# Refining a minibinder against a bacterial S-adenosylmethionine decarboxylase

The target was a bacterial S-adenosylmethionine decarboxylase proenzyme, the precursor of an enzyme of polyamine synthesis.

Target sequence: MRNMLKEPVNGVLLKDAPFKEEESVSAVHLIVDFIAPKNFIDDPDEIEKILFEAAKAANNTPLKTAIYKFPVQGVTGVILLAESHISIHTWPEFDYVSIDIFTCGKKTKPRNALEYLKDKFSPREVKVREIKRGSA

The binder was a 65-residue minibinder with two helices joined by a loop.

Starting sequence: MSPREELEEAERRFREKKEEFREYAREALESGEISEEVYRHFSPVMDMADRRFDEQYREAERGLQ

The site was a face of the target's β-strands, including Leu63, Tyr68, Val78, Leu80, His85, Trp91 and Phe102, together with nearby loops, one carrying Phe70, Pro71 and Val72. Every structure and binding outcome here was computed, and none was measured. Each variant was made from, and compared with, the best design so far, called the incumbent. All replacements were in the binder.

## 1. Y57R

Tyr57, in the binder's second helix, only grazed the target's Pro71. Replacing it with arginine left predicted binding about the same, and the starting design remained the incumbent. Arg57 found no lasting partner, which suggests that this position lay too far out to contribute much.

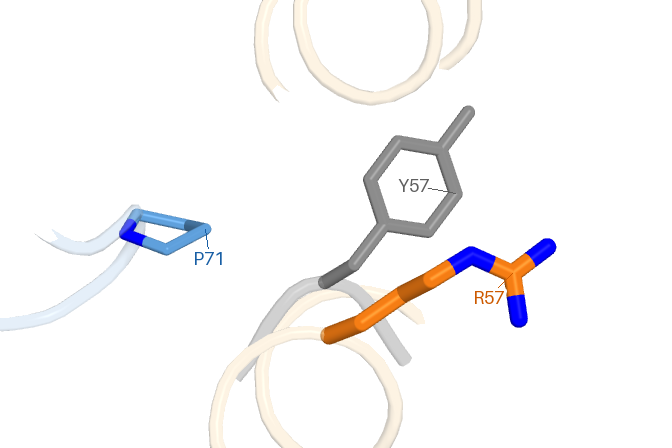
Y57R beside the target's Pro71, with the old side chain in gray, the new one in orange and target residues in blue. Dashes in these pictures mark polar contacts in a single prediction; the text follows the consensus of the predictions, so the two can differ.

## 2. E33I

Glu33, in the binder's loop, rested against the target's Leu63. The isoleucine variant was predicted to bind better and became the incumbent. Ile33 touched the same leucine, so the gain probably came from better-matched chemistry. A leucine side chain offers a carboxylate nothing to pair with, whereas two aliphatic side chains can shield each other from water.

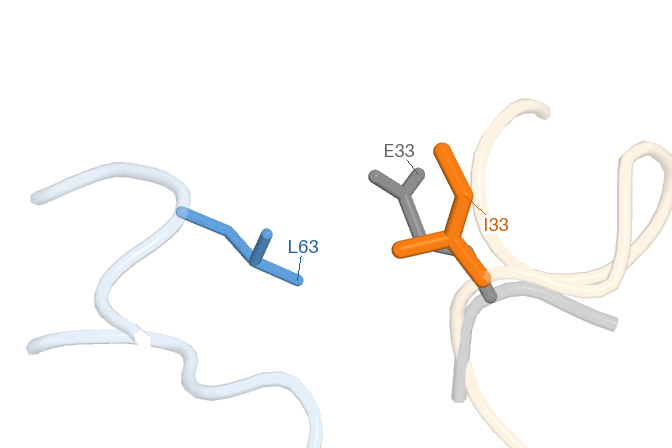
E33I next to the target's Leu63.

## 3. V38K and R52F

Both positions lay in the second helix. Val38 touched the target's Glu83 and Ser84, while Arg52 lay against Phe70 and Trp91 and hydrogen-bonded to the backbone of Thr90. The pair brought a large predicted loss and was discarded.

The variant could not be placed reliably on the target, so its contacts were unknown. Phenylalanine cannot supply arginine's hydrogen bond, and lysine puts a long, charged chain where a compact one had been. Either could have been responsible.

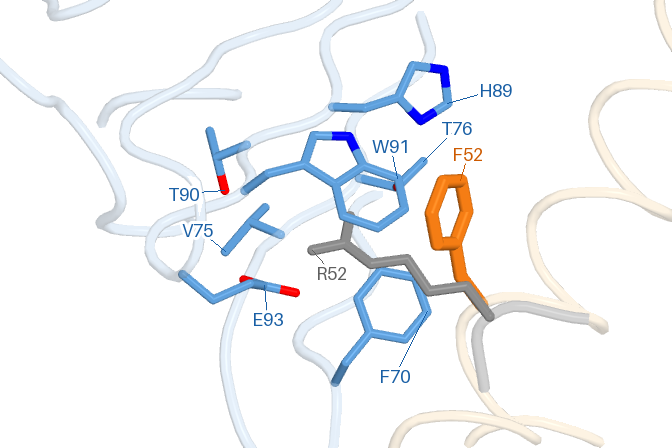
R52F, overlaid on the incumbent's pose, among the target's Phe70, Thr90 and Trp91.

## 4. H41L and Q56V

In the second helix, His41 touched the target's Phe102 and hydrogen-bonded to Arg133. Gln56 lay along the target's Phe70, Pro71 and Val72, bonding to the backbone of Val72 and Gln73. This variant underperformed in silico and was dropped.

Leu41 kept only Phe102, and Val56 only Phe70. The binder's Leu7, Phe53 and Glu59 also lost their hold on the Phe70 loop. Although new hydrogen bonds appeared elsewhere, they apparently did not make up for what was lost with the two polar side chains.

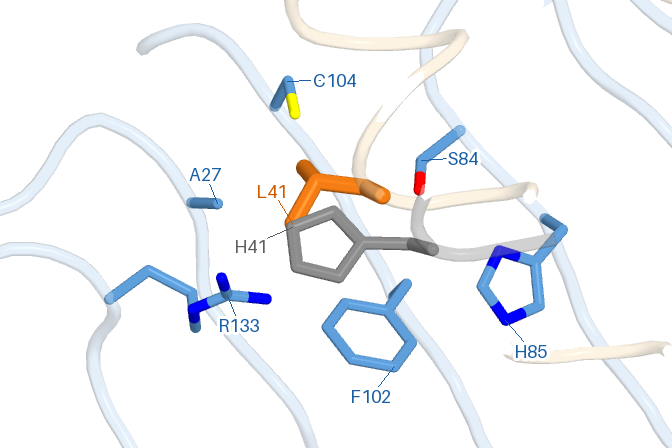
H41L near the target's Phe102 and Arg133.

## 5. E20R and F42Y

Glu20, in the first helix, formed a salt bridge with the target's Lys64. Phe42, in the second, sat against the target's Leu80. Together the replacements were computed to be strongly unfavorable, and neither was kept.

Arg20 merely brushed the target's Met4 and Lys64, while Tyr42 left Leu80 and grazed His85. The binder's Val45 also lost the target's Val78. Placing a positive charge beside a lysine and bringing a hydroxyl into a hydrophobic patch were both plausible costs, and this variant could not separate them.

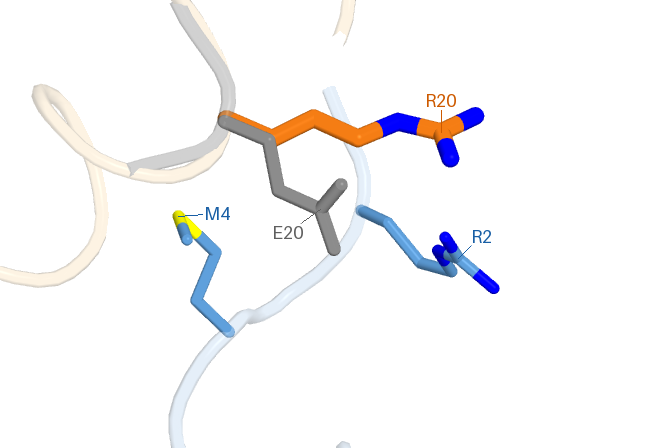
E20R near the target's Arg2 and Met4, with the incumbent overlaid on the variant's pose.

## 6. A25Y

Ala25, in the first helix, made only slight contact with the target's Leu80. With tyrosine there, the design was predicted to bind worse, so the incumbent stood.

Tyr25 did settle against Leu80, but the binder's Phe21 lost the target's Val78, and its Val38 lost Glu83. The bulky ring probably gained its own contact by displacing others.

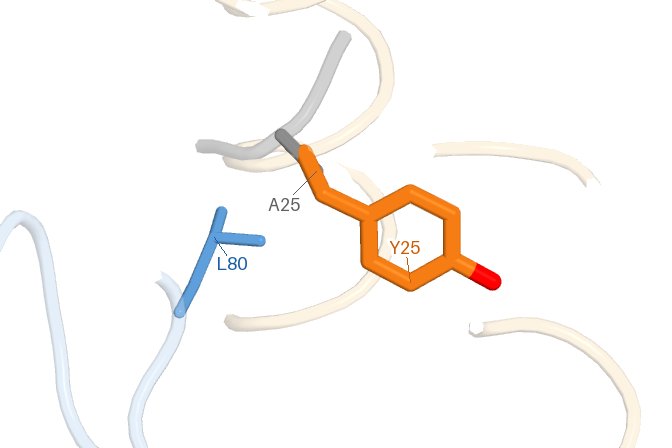
A25Y beside the target's Leu80.

## 7. R52L and Q56F

Arg52 and Gln56, a helical turn apart, both touched the target's Phe70. The arginine bonded to the backbone of Thr90, and the glutamine to that of Val72 and Gln73. Replacing both was predicted to diminish binding sharply, and the variant was set aside.

No dependable model of the complex emerged. Leucine and phenylalanine might seem natural partners for an aromatic patch, but their side chains cannot hydrogen-bond to the backbone around it, a likely reason for the loss.

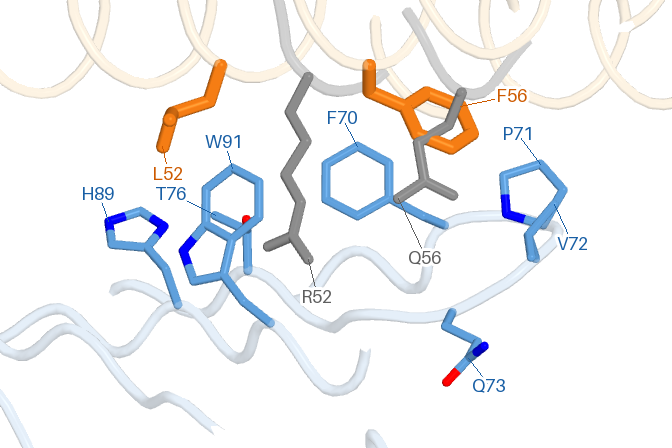
R52L and Q56F near the target's Phe70, Val72, Gln73 and Trp91.

## 8. E20N and E37F

Glu20 still held its salt bridge to the target's Lys64. Glu37, in the second helix, had only glancing contact with the target's Ala27, Cys104 and Arg133. The double replacement outperformed the incumbent in silico and took its place.

Asn20 only brushed Lys64, while Phe37 lay against the target's Val25, Ala27 and Phe102. Covering that hydrophobic patch was the likelier source of the gain, although neither replacement was tested alone. The salt bridge was dispensable in this combination.

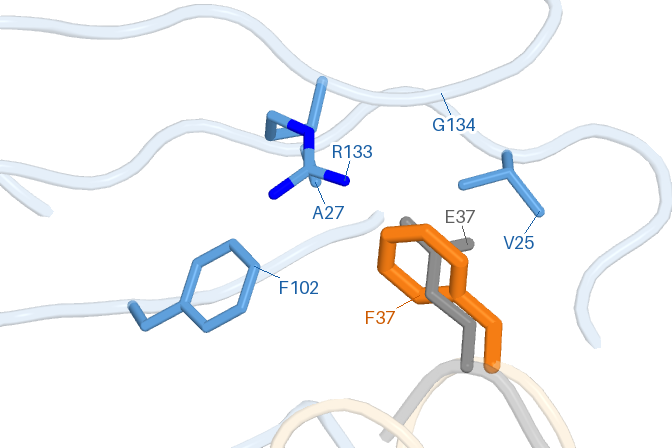
E37F by the target's Val25, Ala27 and Phe102, with the earlier binder overlaid on the variant's pose.

## 9. Y24Q and E30K

In the first helix, Tyr24 spanned the target's Leu63, Lys64 and Leu80, whereas Glu30 had no persistent contact. The result was a predicted loss, and the incumbent was retained.

Gln24 reached only Lys64, and Lys30 also stayed clear of the target. Uncovering the two leucines was the simplest explanation, though the charge reversal could have contributed.

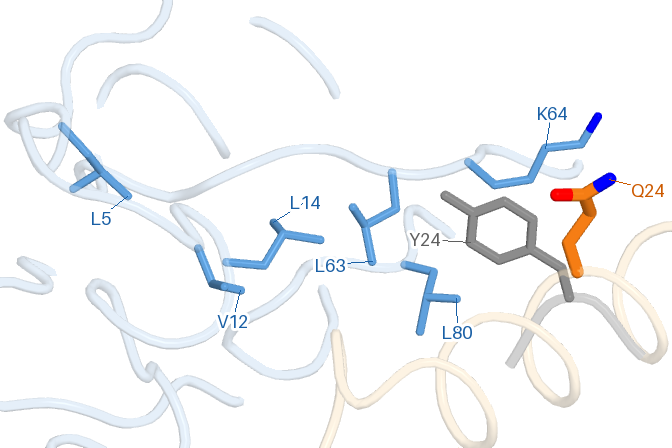
Y24Q near the target's Leu63, Lys64 and Leu80.

## 10. K18D and F21L

Also in the first helix, Lys18 skimmed the target's Tyr68, and Phe21 reached across Lys64, Thr65, Ala66, Val78 and Leu80. These replacements were predicted to boost binding, and both were carried into a new incumbent.

Asp18 still only skimmed Tyr68, and Leu21 kept just Lys64 and Ala66. In the binder's second helix, however, Phe42 gained the target's Val78, Ala49 met Tyr68, and Arg52 added a bond to the backbone of Val75, while Ile34 and Met46 lost contacts. The smaller leucine may have let that helix seat better, but a contribution from Asp18 could not be excluded.

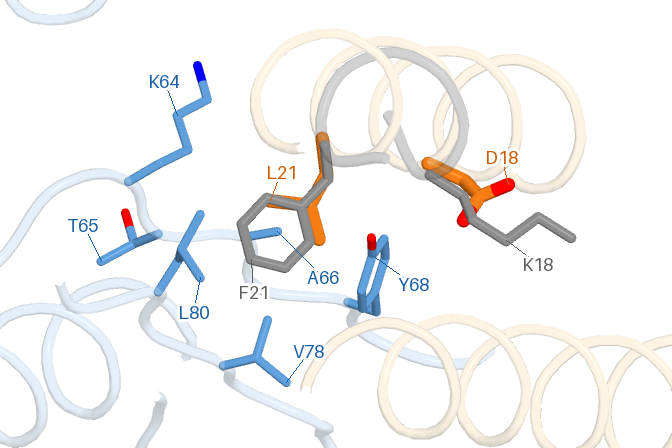
F21L and K18D near the target's Lys64, Ala66, Tyr68, Val78 and Leu80.

## 11. Y24H and Q56S

Tyr24 now bonded to the backbone of the target's Leu63, besides touching Leu63, Lys64 and Leu80. Gln56 still held the target's Phe70 loop. Predicted binding hardly moved, and the incumbent stayed.

His24 kept only Lys64. Ser56 retained Phe70 and the bond to the backbone of Val72, so a small hydrogen-bond donor may do much of glutamine's job. The contacts did not explain why the losses at position 24 cost so little.

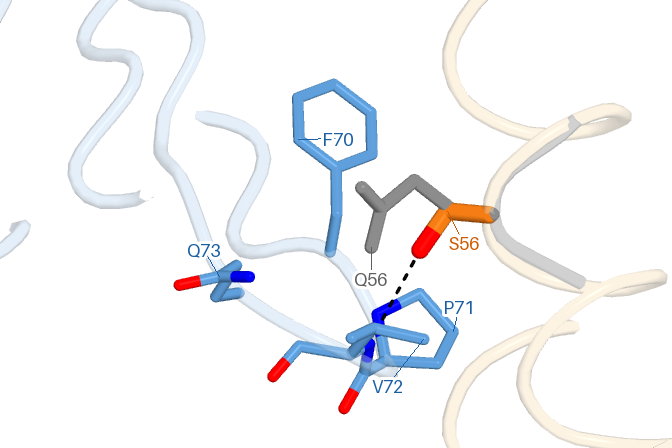
Q56S beside the target's Phe70, Pro71, Val72 and Gln73.

## 12. A10N and Y24H

Here the same replacement of Tyr24, which covered the target's Leu63 and Leu80, was paired with one at Ala10, a first-helix residue with no regular partner. The combination was computed to be unfavorable and was not adopted.

Asn10 touched the target's Pro71 and bonded to the backbone of Lys69, and His24 again kept only Lys64. Meanwhile, the binder's Arg52 lost its bonds to the target's Val75 and Thr76. Since Y24H had been tolerated alongside Q56S, its effect may depend on context, or Asn10 may have disturbed the fit.

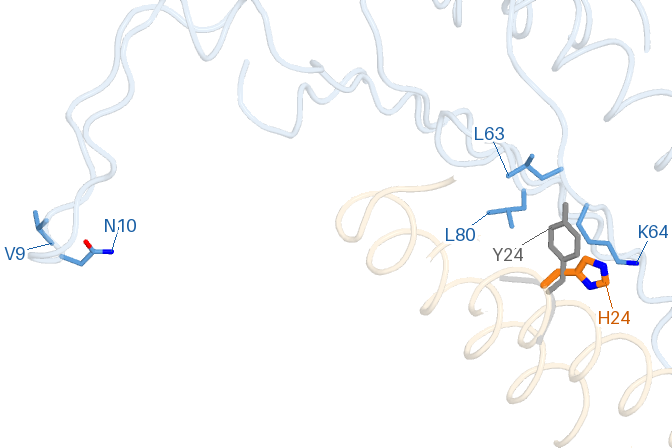
Y24H near the target's Leu63, Lys64 and Leu80.

## 13. V45L and A49V

Midway along the second helix, Val45 touched the target's Val78 and His85, and Ala49 touched Tyr68. Enlarging both made no clear difference in silico, so neither replacement was kept.

Leu45 additionally reached the target's Ser87 and Val49 stayed on Tyr68, but the binder's Leu21 lost Lys64. The extra bulk seemed to redistribute contact without improving the fit.

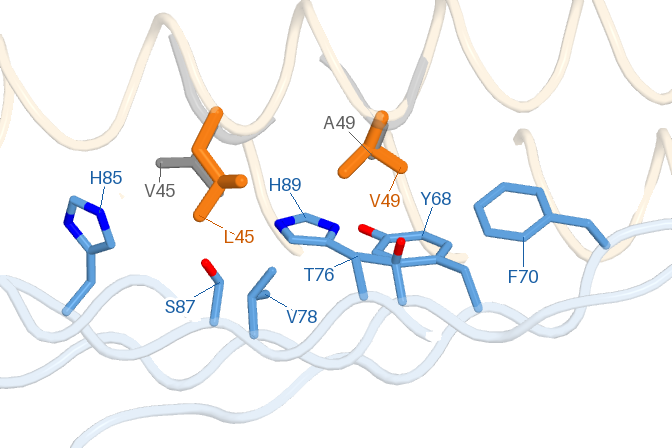
V45L and A49V against the target's Tyr68, Val78, His85 and Ser87.

## 14. R52S and Q56I

Arg52 lay against the target's Phe70 and Trp91 and bonded to Val75, Thr76 and Thr90, while Gln56 bonded to Val72 and Gln73. This variant was predicted to bind far worse and was rejected.

Its position on the target was too uncertain to interpret. Serine lacks arginine's reach, and isoleucine has no side-chain donor. Every variant lacking Arg52 had fared this way, which pointed to it as an anchor, although it was never replaced alone.

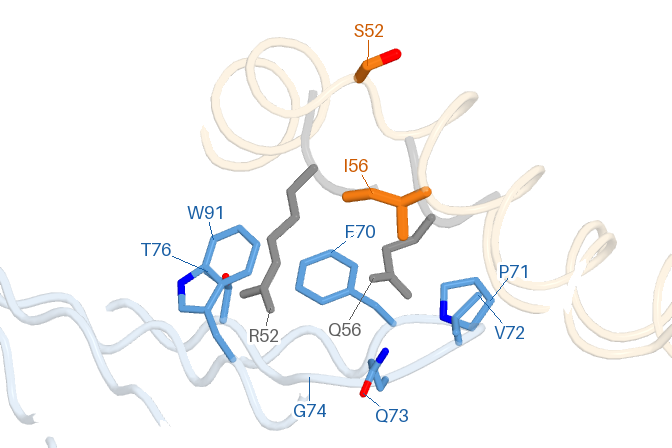
R52S and Q56I, overlaid on the incumbent's pose, near the target's Phe70, Val72, Thr76 and Trp91.

## 15. Q56W and A60L

Gln56 hydrogen-bonded to the backbone of the target's Phe70 loop, and Ala60, a turn further on, lightly touched Pro71 and Val72. The larger pair underperformed in silico, leaving the incumbent in place.

Trp56 lay against Phe70 and Pro71, and Leu60 against Val72, but the backbone bonds were gone. The binder's Leu7 and Phe53 also lost Pro71. The added bulk probably crowded the loop without satisfying its polar groups.

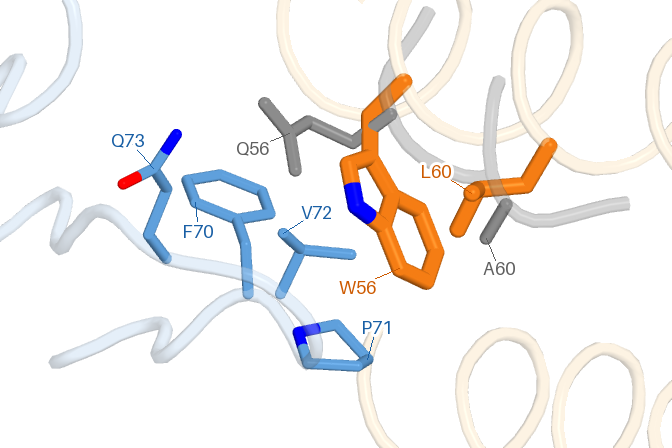
Q56W and A60L along the target's Phe70, Pro71, Val72 and Gln73.

## 16. V45L

Val45, which touched the target's Val78 and His85, was now replaced alone. A predicted loss followed, and valine was retained.

Leu45 again reached the target's Ser87, but the binder's Arg52 lost its bond to the backbone of Val75. The longer side chain may have nudged the helix out of position. Comparison with variant 13 suggested that A49V had offset this cost.

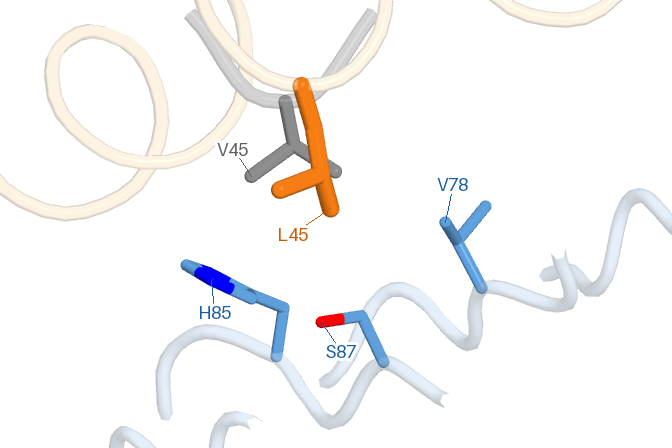
V45L by the target's Val78, His85 and Ser87.

## 17. E16Q and A60G

Glu16, in the first helix, had no stable contact, and Ala60 just reached the target's Pro71 and Val72. Predicted binding was essentially unchanged, and the incumbent stayed. Gln16 remained free of the target and Gly60 grazed Val72, consistent with both positions being peripheral.

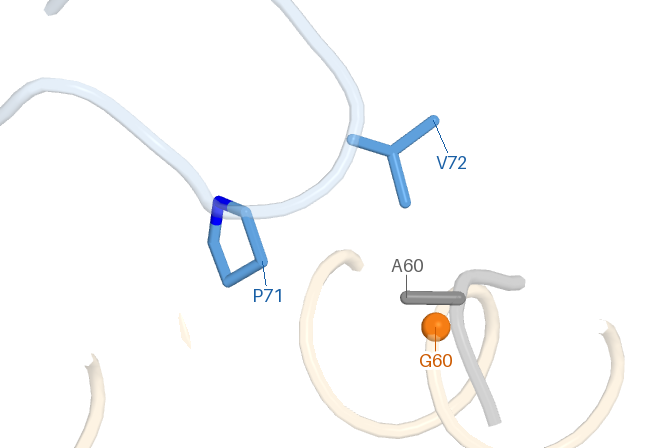
A60G beside the target's Pro71 and Val72.

## The best design

The best design was variant 10, carrying K18D, E20N, F21L, E33I and E37F. It was predicted to bind far better than the starting design, and its interface was modelled with confidence.

Final sequence: MSPREELEEAERRFREKDENLREYAREALESGIISEFVYRHFSPVMDMADRRFDEQYREAERGLQ

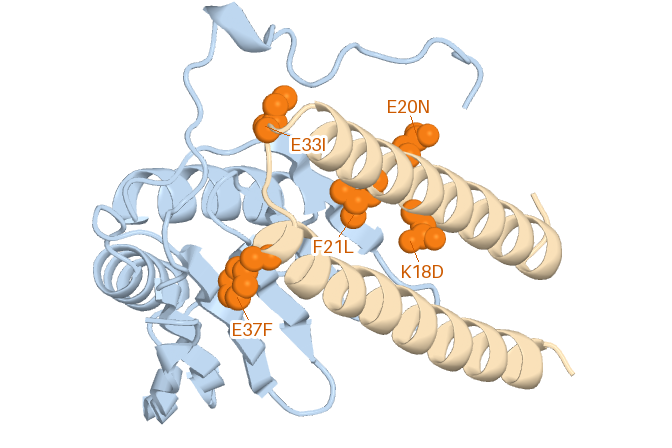
The final complex, with the target in pale blue, the binder in pale orange and side chains that differ from the start as orange spheres.

## What this target wants from a binder

Around the target's Phe70 and its loop, the predictions favored side chains that both make close contact and donate hydrogen bonds to the backbone. That meant arginine at binder position 52, and glutamine, or possibly serine, at 56. Every variant with a hydrophobic residue at either position was predicted to bind worse, though each carried a second replacement.

Across the strands, the predictions favored hydrophobic side chains of fitting size: isoleucine at binder position 33 for the target's Leu63, phenylalanine at 37 for Val25, Ala27 and Phe102, and phenylalanine at 42 and valine at 45 around Val78 and His85. Leucine, accompanied by Asp18, was preferred to phenylalanine at 21. Tyrosine remained the safest choice at 24, and His41 was retained against the target's Phe102.

The predictions argued against extra bulk at binder position 25, or at 45 alone, and against combining Arg20 with Tyr42. Changes at 16 and 57 appeared to offer little. A new contact was often not enough for a predicted gain when existing contacts were lost along with it.